# Designing a minibinder against a bacterial Fe2+/Zn2+ uptake regulation protein

Target, the bacterial Fe2+/Zn2+ uptake regulation protein: MDTPTDRLAAMVARLRERGHRLSPQRLEIMRELVASPDHPTAEALHRRLLPRFPDLSLATVYKAIAVLKACGEILELQFSDRDNRYDAARPTPHPHCICQACGAIADPPAPGVEALAQALAEATGYAITSHRLDFYGLCPACRRDREK

Starting binder: DDDDLDEALEEVFDELQELRKEFRKGKFGDELQEEFDELFEELLKILYFLWVLFDNFDFDDDGKITKEDLERIKKYSKELERLFSRFMKLLKKR

The two are predicted to dock like this:
């Protein structure tokens, strides 16, 4: 399991390999993404960086995200009724649990997902390259609030 | 100049985001709201493509856009203009 520092170094190496710019602002955006286990929106990420980088535009944040997506270094979680969320710590497809009350996102241990994908590939003849698997419910904190 | 183009694309993004915020604040009914969201996502996809394309170029090293890249830029710029015009028409129908 890679530390945030190791993950950042890998992302930097990948962007350099592909010829992308690595400005100081982009590096800090990448650092904040890797350090954010809560899967922030682009706007939340921008708000977190503004105190240290008051001239940082939201466009600069979205541009960094677009480059990271193109390099396969960030996972975009798309929602029809809310802004997209981003995960740089684990940029490959993996399951998520989403709290319907507060929007918190958890990364569950997911034994068997790879075996399921392999079984589906054998059954259909597809070369499976990606998946999306989301579970919706109530996080532990919201469950406790409901019980009161 | 490629830096000037990059700045122009950032200005387009800023205007699209302000329009999206105004759209979400205004609440235009479910069908029209879905139409705006779909159009906005199409515009963002084109903008993301152009940003990544231009970020990958080192115009100072060789100073050249390939002929293929130039044709793709022209195609997407025309499509962006058409979609933006349709977006403004939808805003006026509100």
């Amino acid at each position: 399991m890679d530390t945030p520092t190791d993950r950042l170094a890998a992302m930097v190496a990948r962007l350099r390999e592909r010829g992308h710019r690595l400005s100081p602002q982009r590096l800090e955006i990448m650092r904040e993404l890797v350090a954010s286990p809560d899967h922030p929106t682009a706007e939340a990420l921008h708000r977190r960086l503004l105190p240290r980088f008051p001239d940082l535009s939201l466009a600069t944040v979205y541009k960094a995200i677009a480059v990271l997506k193109a390099c396969g270094e960030i996972l975009e979680l798309q929602f029809s009724d809310r802004d997209n969320r981003y995960d740089a710590a684990r940029p490959t497809p993996h399951p998520h649990c989403i709290c319907q009350a507060c929007g918190a996102i958890a990364d569950p241990p997911a034994p068997g997902v790879e075996a399921l994908a392999q079984a589906l590939a054998e059954a259909t003849g597809y070369a499976i390259t990606s998946h999306r698997l989301d579970f919706y419910g109530l996080c532990p904190a919201c469950r406790r609030d409901r019980e009161k | 100049d490629d830096d000037d183009l990059d700045e122009a694309l950032e200005e387009v993004f800023d205007e699209l985001q302000e329009l999206r915020k105004e759209f979400r604040k205004g609440k235009f009914g479910d069908e029209l709201q879905e139409e705006f969201d779909e159009l906005f996502e199409e515009l963002l996809k084109i903008l993301y493509f152009l940003w990544v394309l231009f970020d990958n170029f080192d115009f100072d090293d060789d100073g050249k856009i390939t002929k293929e890249d130039l044709e793709r830029i022209k195609k997407y710029s025309k499509e962006l203009e058409r979609l933006f015009s349709r977006f403004m028409k939808l805003l006026k129908k509100r």

All structures and outcomes here are predictions from a structural model, plausible but untested by experiment.

## Trial 1: F13→V

Problem. The starting binder is the first reference, the design to beat. How does F13→V, in its helix 1, compare?

Solution. Predicted binding is much weaker. F13 rests against target L58, A59 and Y62, whereas the variant cannot be placed reliably. Valine is also hydrophobic, but probably too short to cover this patch.

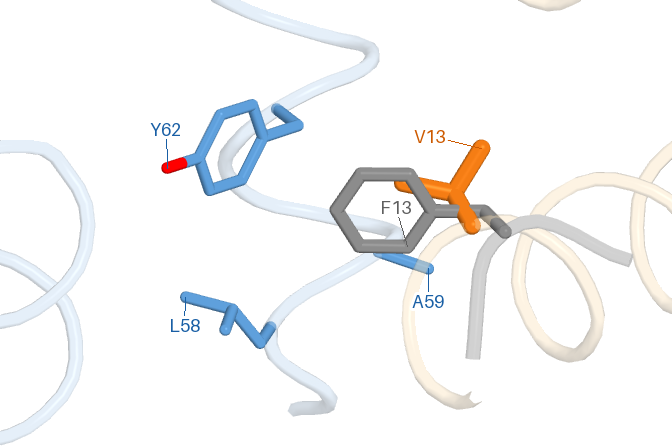
F13→V overlaid on the reference pose, with the old side chain gray, the new one orange and target L58, A59 and Y62 blue. Only one of the repeated predictions is pictured each time, with dashes for its possible hydrogen bonds; some don't hold up in repeat predictions, and the text doesn't count them.

## Trial 2: R20→Y

Problem. What happens when R20→Y replaces a positive charge in binder helix 1 with an aromatic ring?

Solution. The modelled interaction gets weaker. Binder R20 only grazes target D83, and the variant's pose is uncertain, so contacts explain little. Arginine may offer an attraction to that acidic residue that tyrosine cannot.

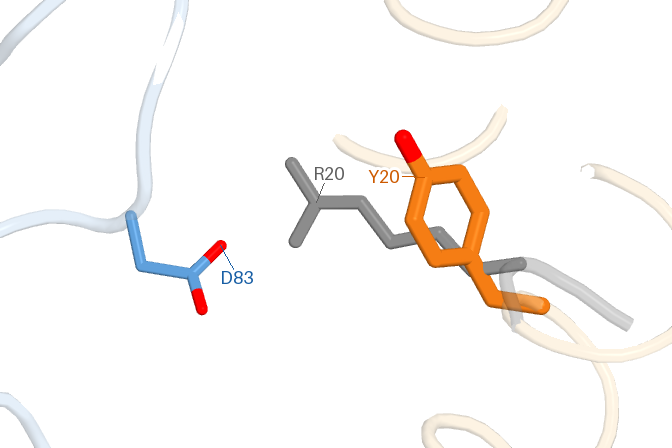
R20→Y overlaid on the reference pose, with target D83.

## Trial 3: D6→M and W51→F

Problem. D6→M removes a charge from helix 1, and W51→F shrinks a ring in helix 2. How does the binder fare?

Solution. It underperforms in silico. In the reference, D6 forms a salt bridge with target K63, while W51 lies against target Y62 and K63. Methionine cannot keep that charge pairing, a possible cost, but the variant has no dependable pose and neither change is tested alone.

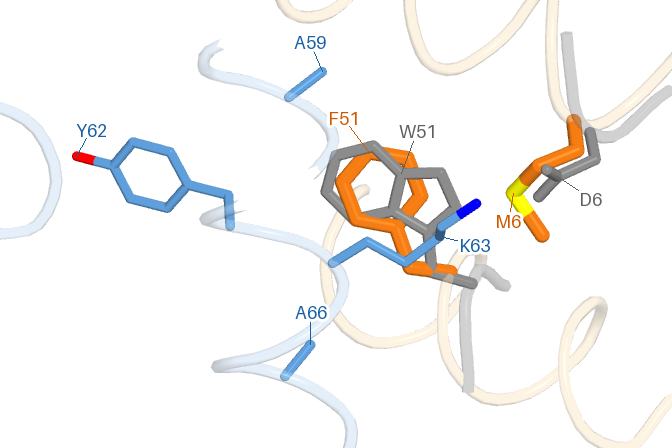
W51→F and D6→M, with target A59, Y62, K63 and A66.

## Trial 4: D14→W

Problem. What does D14→W, a bulky ring in place of a small acid in helix 1, do?

Solution. It is expected to reduce affinity sharply. D14 has only a glancing contact with target A59, and the variant's placement is unclear. Tryptophan might crowd the edge of the interface, though the contacts do not account for so large a loss.

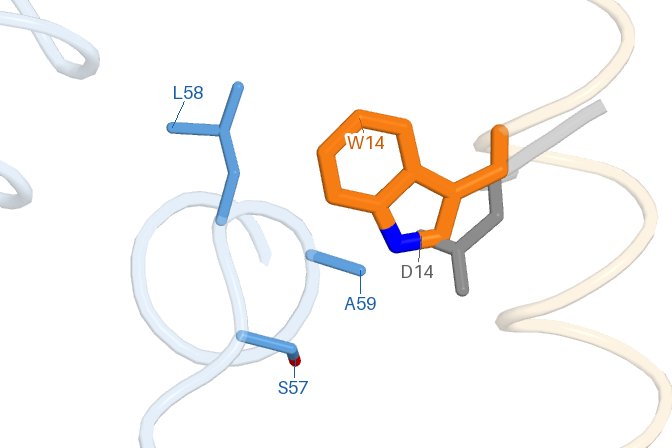
D14→W, with target S57, L58 and A59.

## Trial 5: D55→H and N56→F

Problem. D55→H and N56→F put rings at the end of helix 2 and in the following loop. What is the effect?

Solution. The modelled interaction gets far weaker. D55 hydrogen-bonds to target H20 and the R21 backbone, forms a salt bridge with R26, and touches K63 and V67. Binder N56 leans on target H20. No reliable pose emerges for the variant. Losing the aspartate's polar network is a plausible cause, although N56→F may contribute.

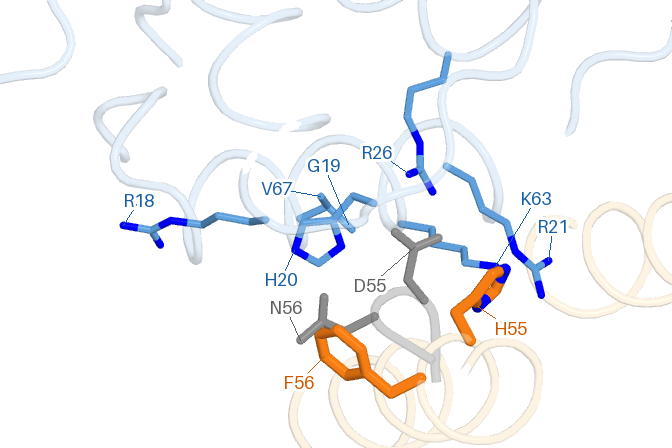
D55→H and N56→F overlaid on the reference pose, with target residues including H20, R21 and R26.

## Trial 6: E10→Y and D55→Y

Problem. How does the binder respond when E10→Y and D55→Y replace acids in helices 1 and 2?

Solution. Predicted binding is weaker. Reference E10 sits against target A59, and D55 engages target H20, R21 and R26. Where the tyrosines settle is uncertain. Removing the charge opposite R26 may again matter, but the two changes cannot be separated.

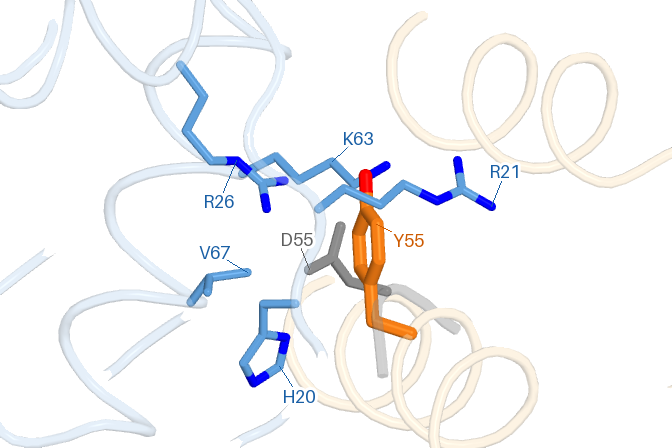
D55→Y overlaid on the reference pose, with target H20, R21, R26, K63 and V67.

## Trial 7: E10→D and F13→S

Problem. E10→D and F13→S shorten two side chains a turn apart in helix 1. What follows?

Solution. The variant is expected to be a much weaker binder. Both original residues touch target A59, and F13 also covers L58 and Y62. The new contacts are unresolved. Small, polar serine probably leaves that surface bare, in line with trial 1, while the share due to E10→D is unknown.

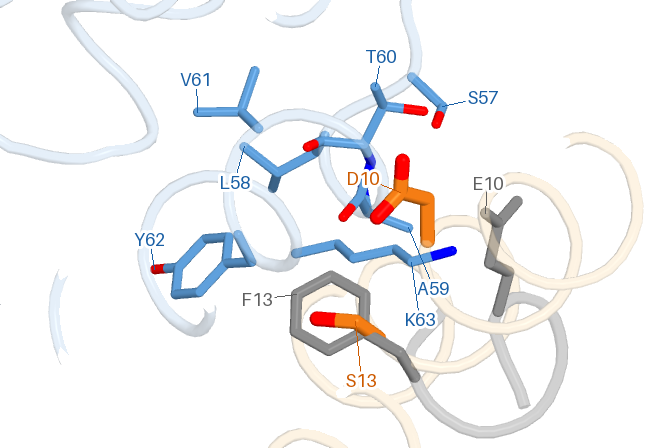
F13→S and E10→D overlaid on the reference pose, with target S57 through K63.

## Trial 8: Q17→E

Problem. Q17→E adds a negative charge to helix 1 with little difference in shape. Does it matter?

Solution. The change is expected to reduce affinity. Q17 merely brushes target L58 and Y62, and the variant lacks a trustworthy pose. Repulsion from the target's nearby E43 and D83 is one possible explanation.

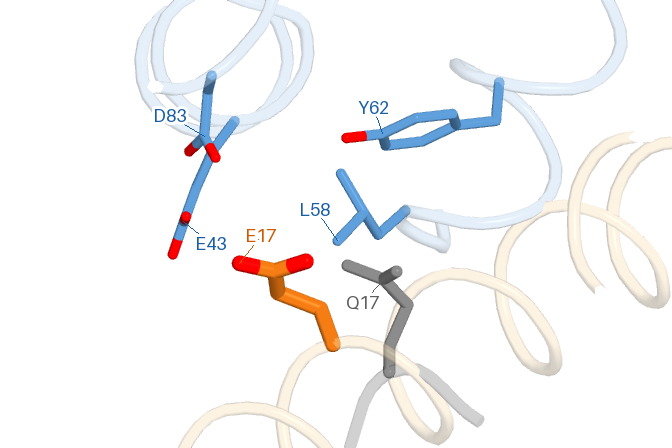
Q17→E overlaid on the reference pose, with target E43, L58, Y62 and D83.

## Trial 9: D3→P and E10→K

Problem. What results from D3→P, near the start of helix 1, together with the charge reversal E10→K?

Solution. The pair underperforms badly in silico. D3 makes no lasting target contact, E10 meets target A59, and the variant cannot be positioned with confidence. Lysine might repel target K63, or proline might disturb the helix, but the contacts do not decide.

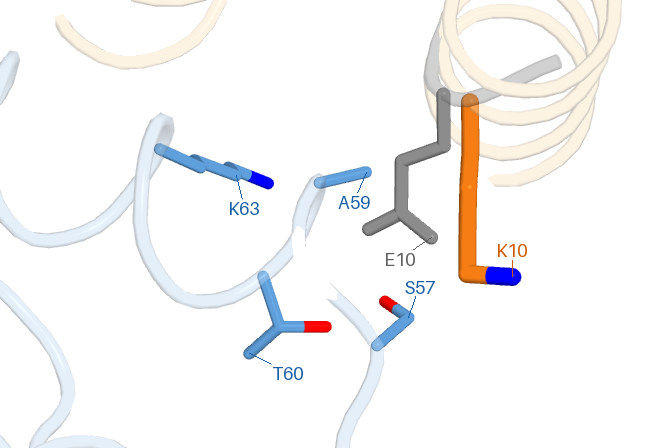
E10→K, with target S57, A59, T60 and K63.

## Trial 10: F13→Y and Y48→M

Problem. F13→Y adds a hydroxyl in helix 1, while Y48→M trades a ring for a flexible chain in helix 2. How do they fare?

Solution. Predicted binding is far weaker. In the reference, both rings touch target Y62, and Y48 also reaches A66. The variant's arrangement is uncertain. A hydroxyl may suit the largely nonpolar patch around binder position 13 poorly, though this trial cannot assign the loss to either change.

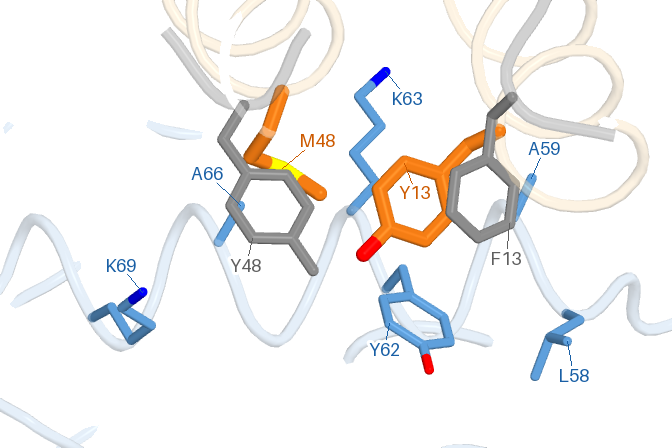
Y48→M and F13→Y overlaid on the reference pose, with target residues including L58, A59, Y62 and A66.

## Trial 11: F13→Y and D14→N

Problem. What if F13→Y comes instead with D14→N, which neutralizes its neighbour in helix 1?

Solution. The modelled interaction again gets much weaker. No dependable pose shows whether F13's packing against target L58, A59 and Y62, or D14's light touch on A59, survives. Two large losses sharing F13→Y cast suspicion on the hydroxyl without isolating it.

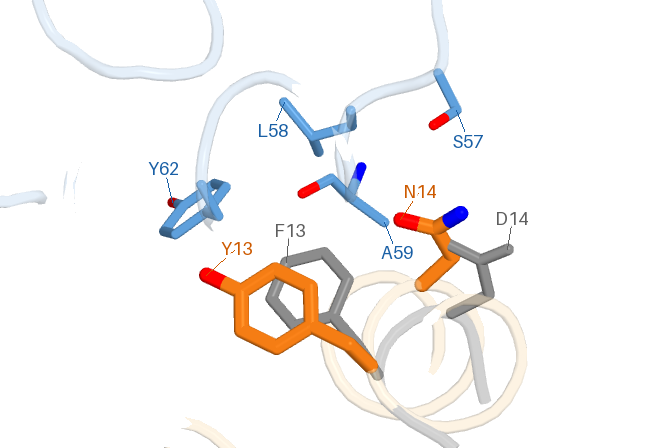
F13→Y and D14→N overlaid on the reference pose, with target S57, L58, A59 and Y62.

## Trial 12: Y48→S

Problem. Y48→S replaces a ring in helix 2 with a small polar side chain. How does it compare with the reference, still the starting binder?

Solution. It outperforms in silico and becomes the reference. Y48 lies against target Y62 and A66, whereas S48 only skims A66. Elsewhere, binder R20 gains a salt bridge with target E43. Removing the ring may let the helices settle more favorably, outweighing the lost packing.

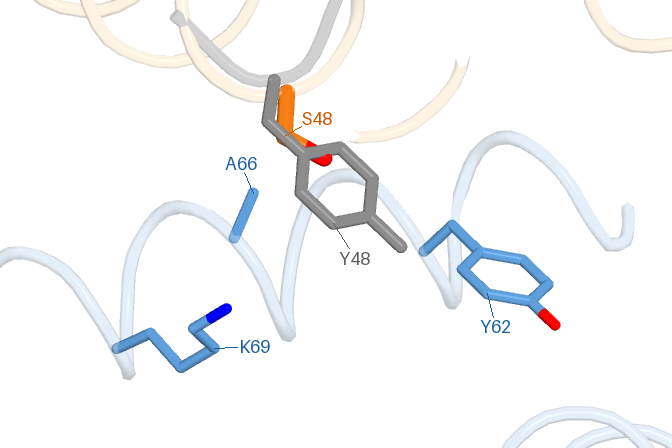
Y48→S, with target Y62, A66 and K69.

## Trial 13: L5→Y and D37→H

Problem. With S48 in place, what do L5→Y in helix 1 and D37→H in helix 2 do?

Solution. Together they are expected to enhance affinity, and both are kept. Neither L5 nor Y5 steadily touches the target. D37 does not either, but H37 hydrogen-bonds to the backbone of target F79 and nestles against S80 and R82. Binder R24 also gains a salt bridge with target E43, binder E41 a hydrogen bond to N84, and binder D55 renewed contact with K63. Engaging the target's loop is a plausible explanation, though D37→H is not tested alone.

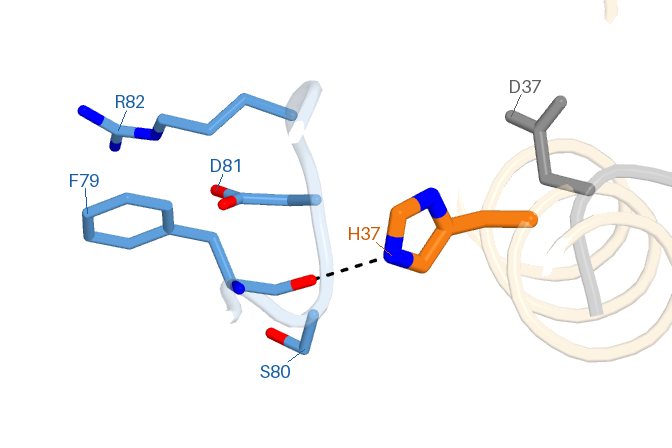
D37→H, with target F79, S80, D81 and R82.

## Trial 14: L43→T and L44→M

Problem. L43→T and L44→M replace adjacent leucines in helix 2 of the updated reference. What is the outcome?

Solution. Predicted binding is stronger, so both carry forward. Binder position 43 has no persistent target contact before or after, and M44 rests on target Y62 as L44 does. Binder D55 gains a salt bridge with target R21, while binder Q17 loses the hydrogen bond to E43 and the packing against L58 that it has in this reference. Flexible methionine may fit Y62 better, but these mixed contacts give no clear explanation.

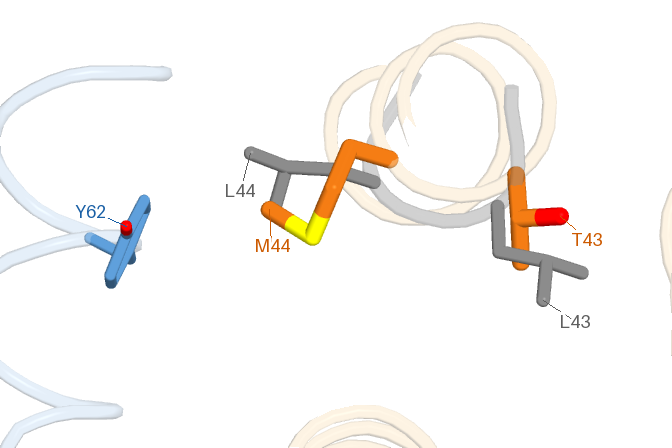
L44→M and L43→T, with target Y62.

## Trial 15: E41→Q and W51→F

Problem. How does that design respond to E41→Q, which removes a charge, and W51→F, which shrinks a ring, both in helix 2?

Solution. The modelled interaction gets stronger, and both changes are kept. In the reference, E41 only grazes target Q78 and N84, whereas Q41 hydrogen-bonds to N84. F51 retains tryptophan's contacts with target Y62 and K63 and adds A66. Target R21 gains a hydrogen bond from the binder's F54 backbone and packing from D55. Either the neutral amide or the smaller ring could help. W51→F also appears in trial 3, so the loss there may reflect D6→M or the different surrounding sequence.

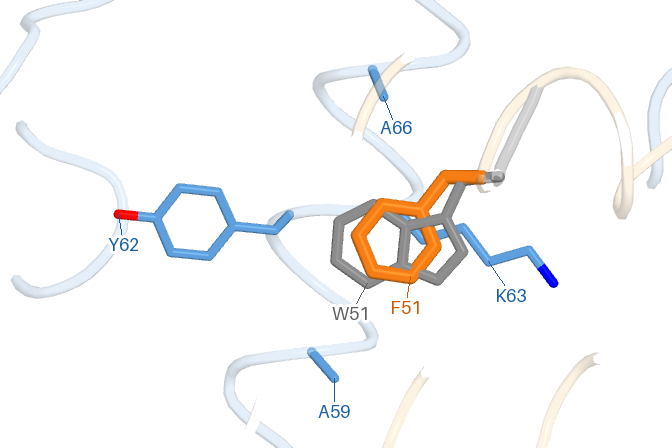
W51→F, with target A59, Y62, K63 and A66.

## The design with L5→Y, D37→H, E41→Q, L43→T, L44→M, Y48→S and W51→F

The best design overall comes from trial 15: DDDDYDEALEEVFDELQELRKEFRKGKFGDELQEEFHELFQETMKILSFLFVLFDNFDFDDDGKITKEDLERIKKYSKELERLFSRFMKLLKKR

It is expected to be a much stronger binder than the starting design, and its interface is predicted with confidence.

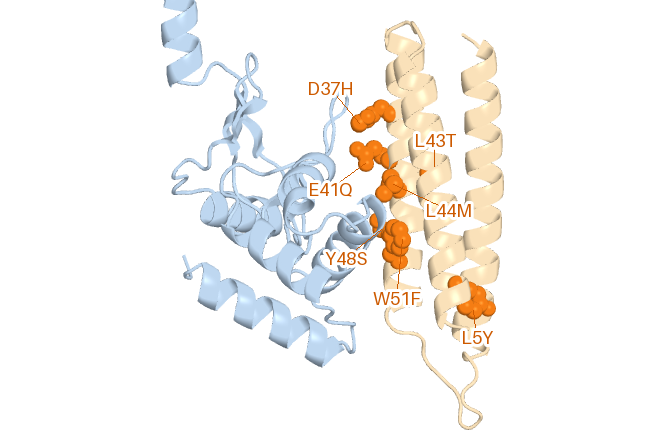
The final complex, with the target pale blue, the binder pale orange and side chains that differ from the start as orange spheres.

## What this target wants from a binder

The predictions favor hydrophobic side chains along the target's helical surface from L58 to A70. Binder F13 covers L58, A59 and Y62, binder M44 and F51 join it around Y62, and binder V52 meets A66, V67 and A70. At binder position 48, small serine is preferred to tyrosine.

Around this core, they favor matched polar groups. Binder D55 pairs with target R26 and hydrogen-bonds to H20 and the R21 backbone, while binder N56 bonds to the backbone of R18 and G19, and binder D6 now pairs with R21. On the other side, binder R20 and R24 supply positive charge to the acidic patch of target E43 and D83, and binder H37 and Q41 hydrogen-bond to the target loop at F79 and N84.

The predictions disfavor shrinking F13, placing tryptophan at binder position 14, adding an acid at 17 or exchanging R20 for tyrosine. They also suggest avoiding tyrosine at 13 and replacements of D6, E10, D55 or N56, although that evidence comes only from paired changes.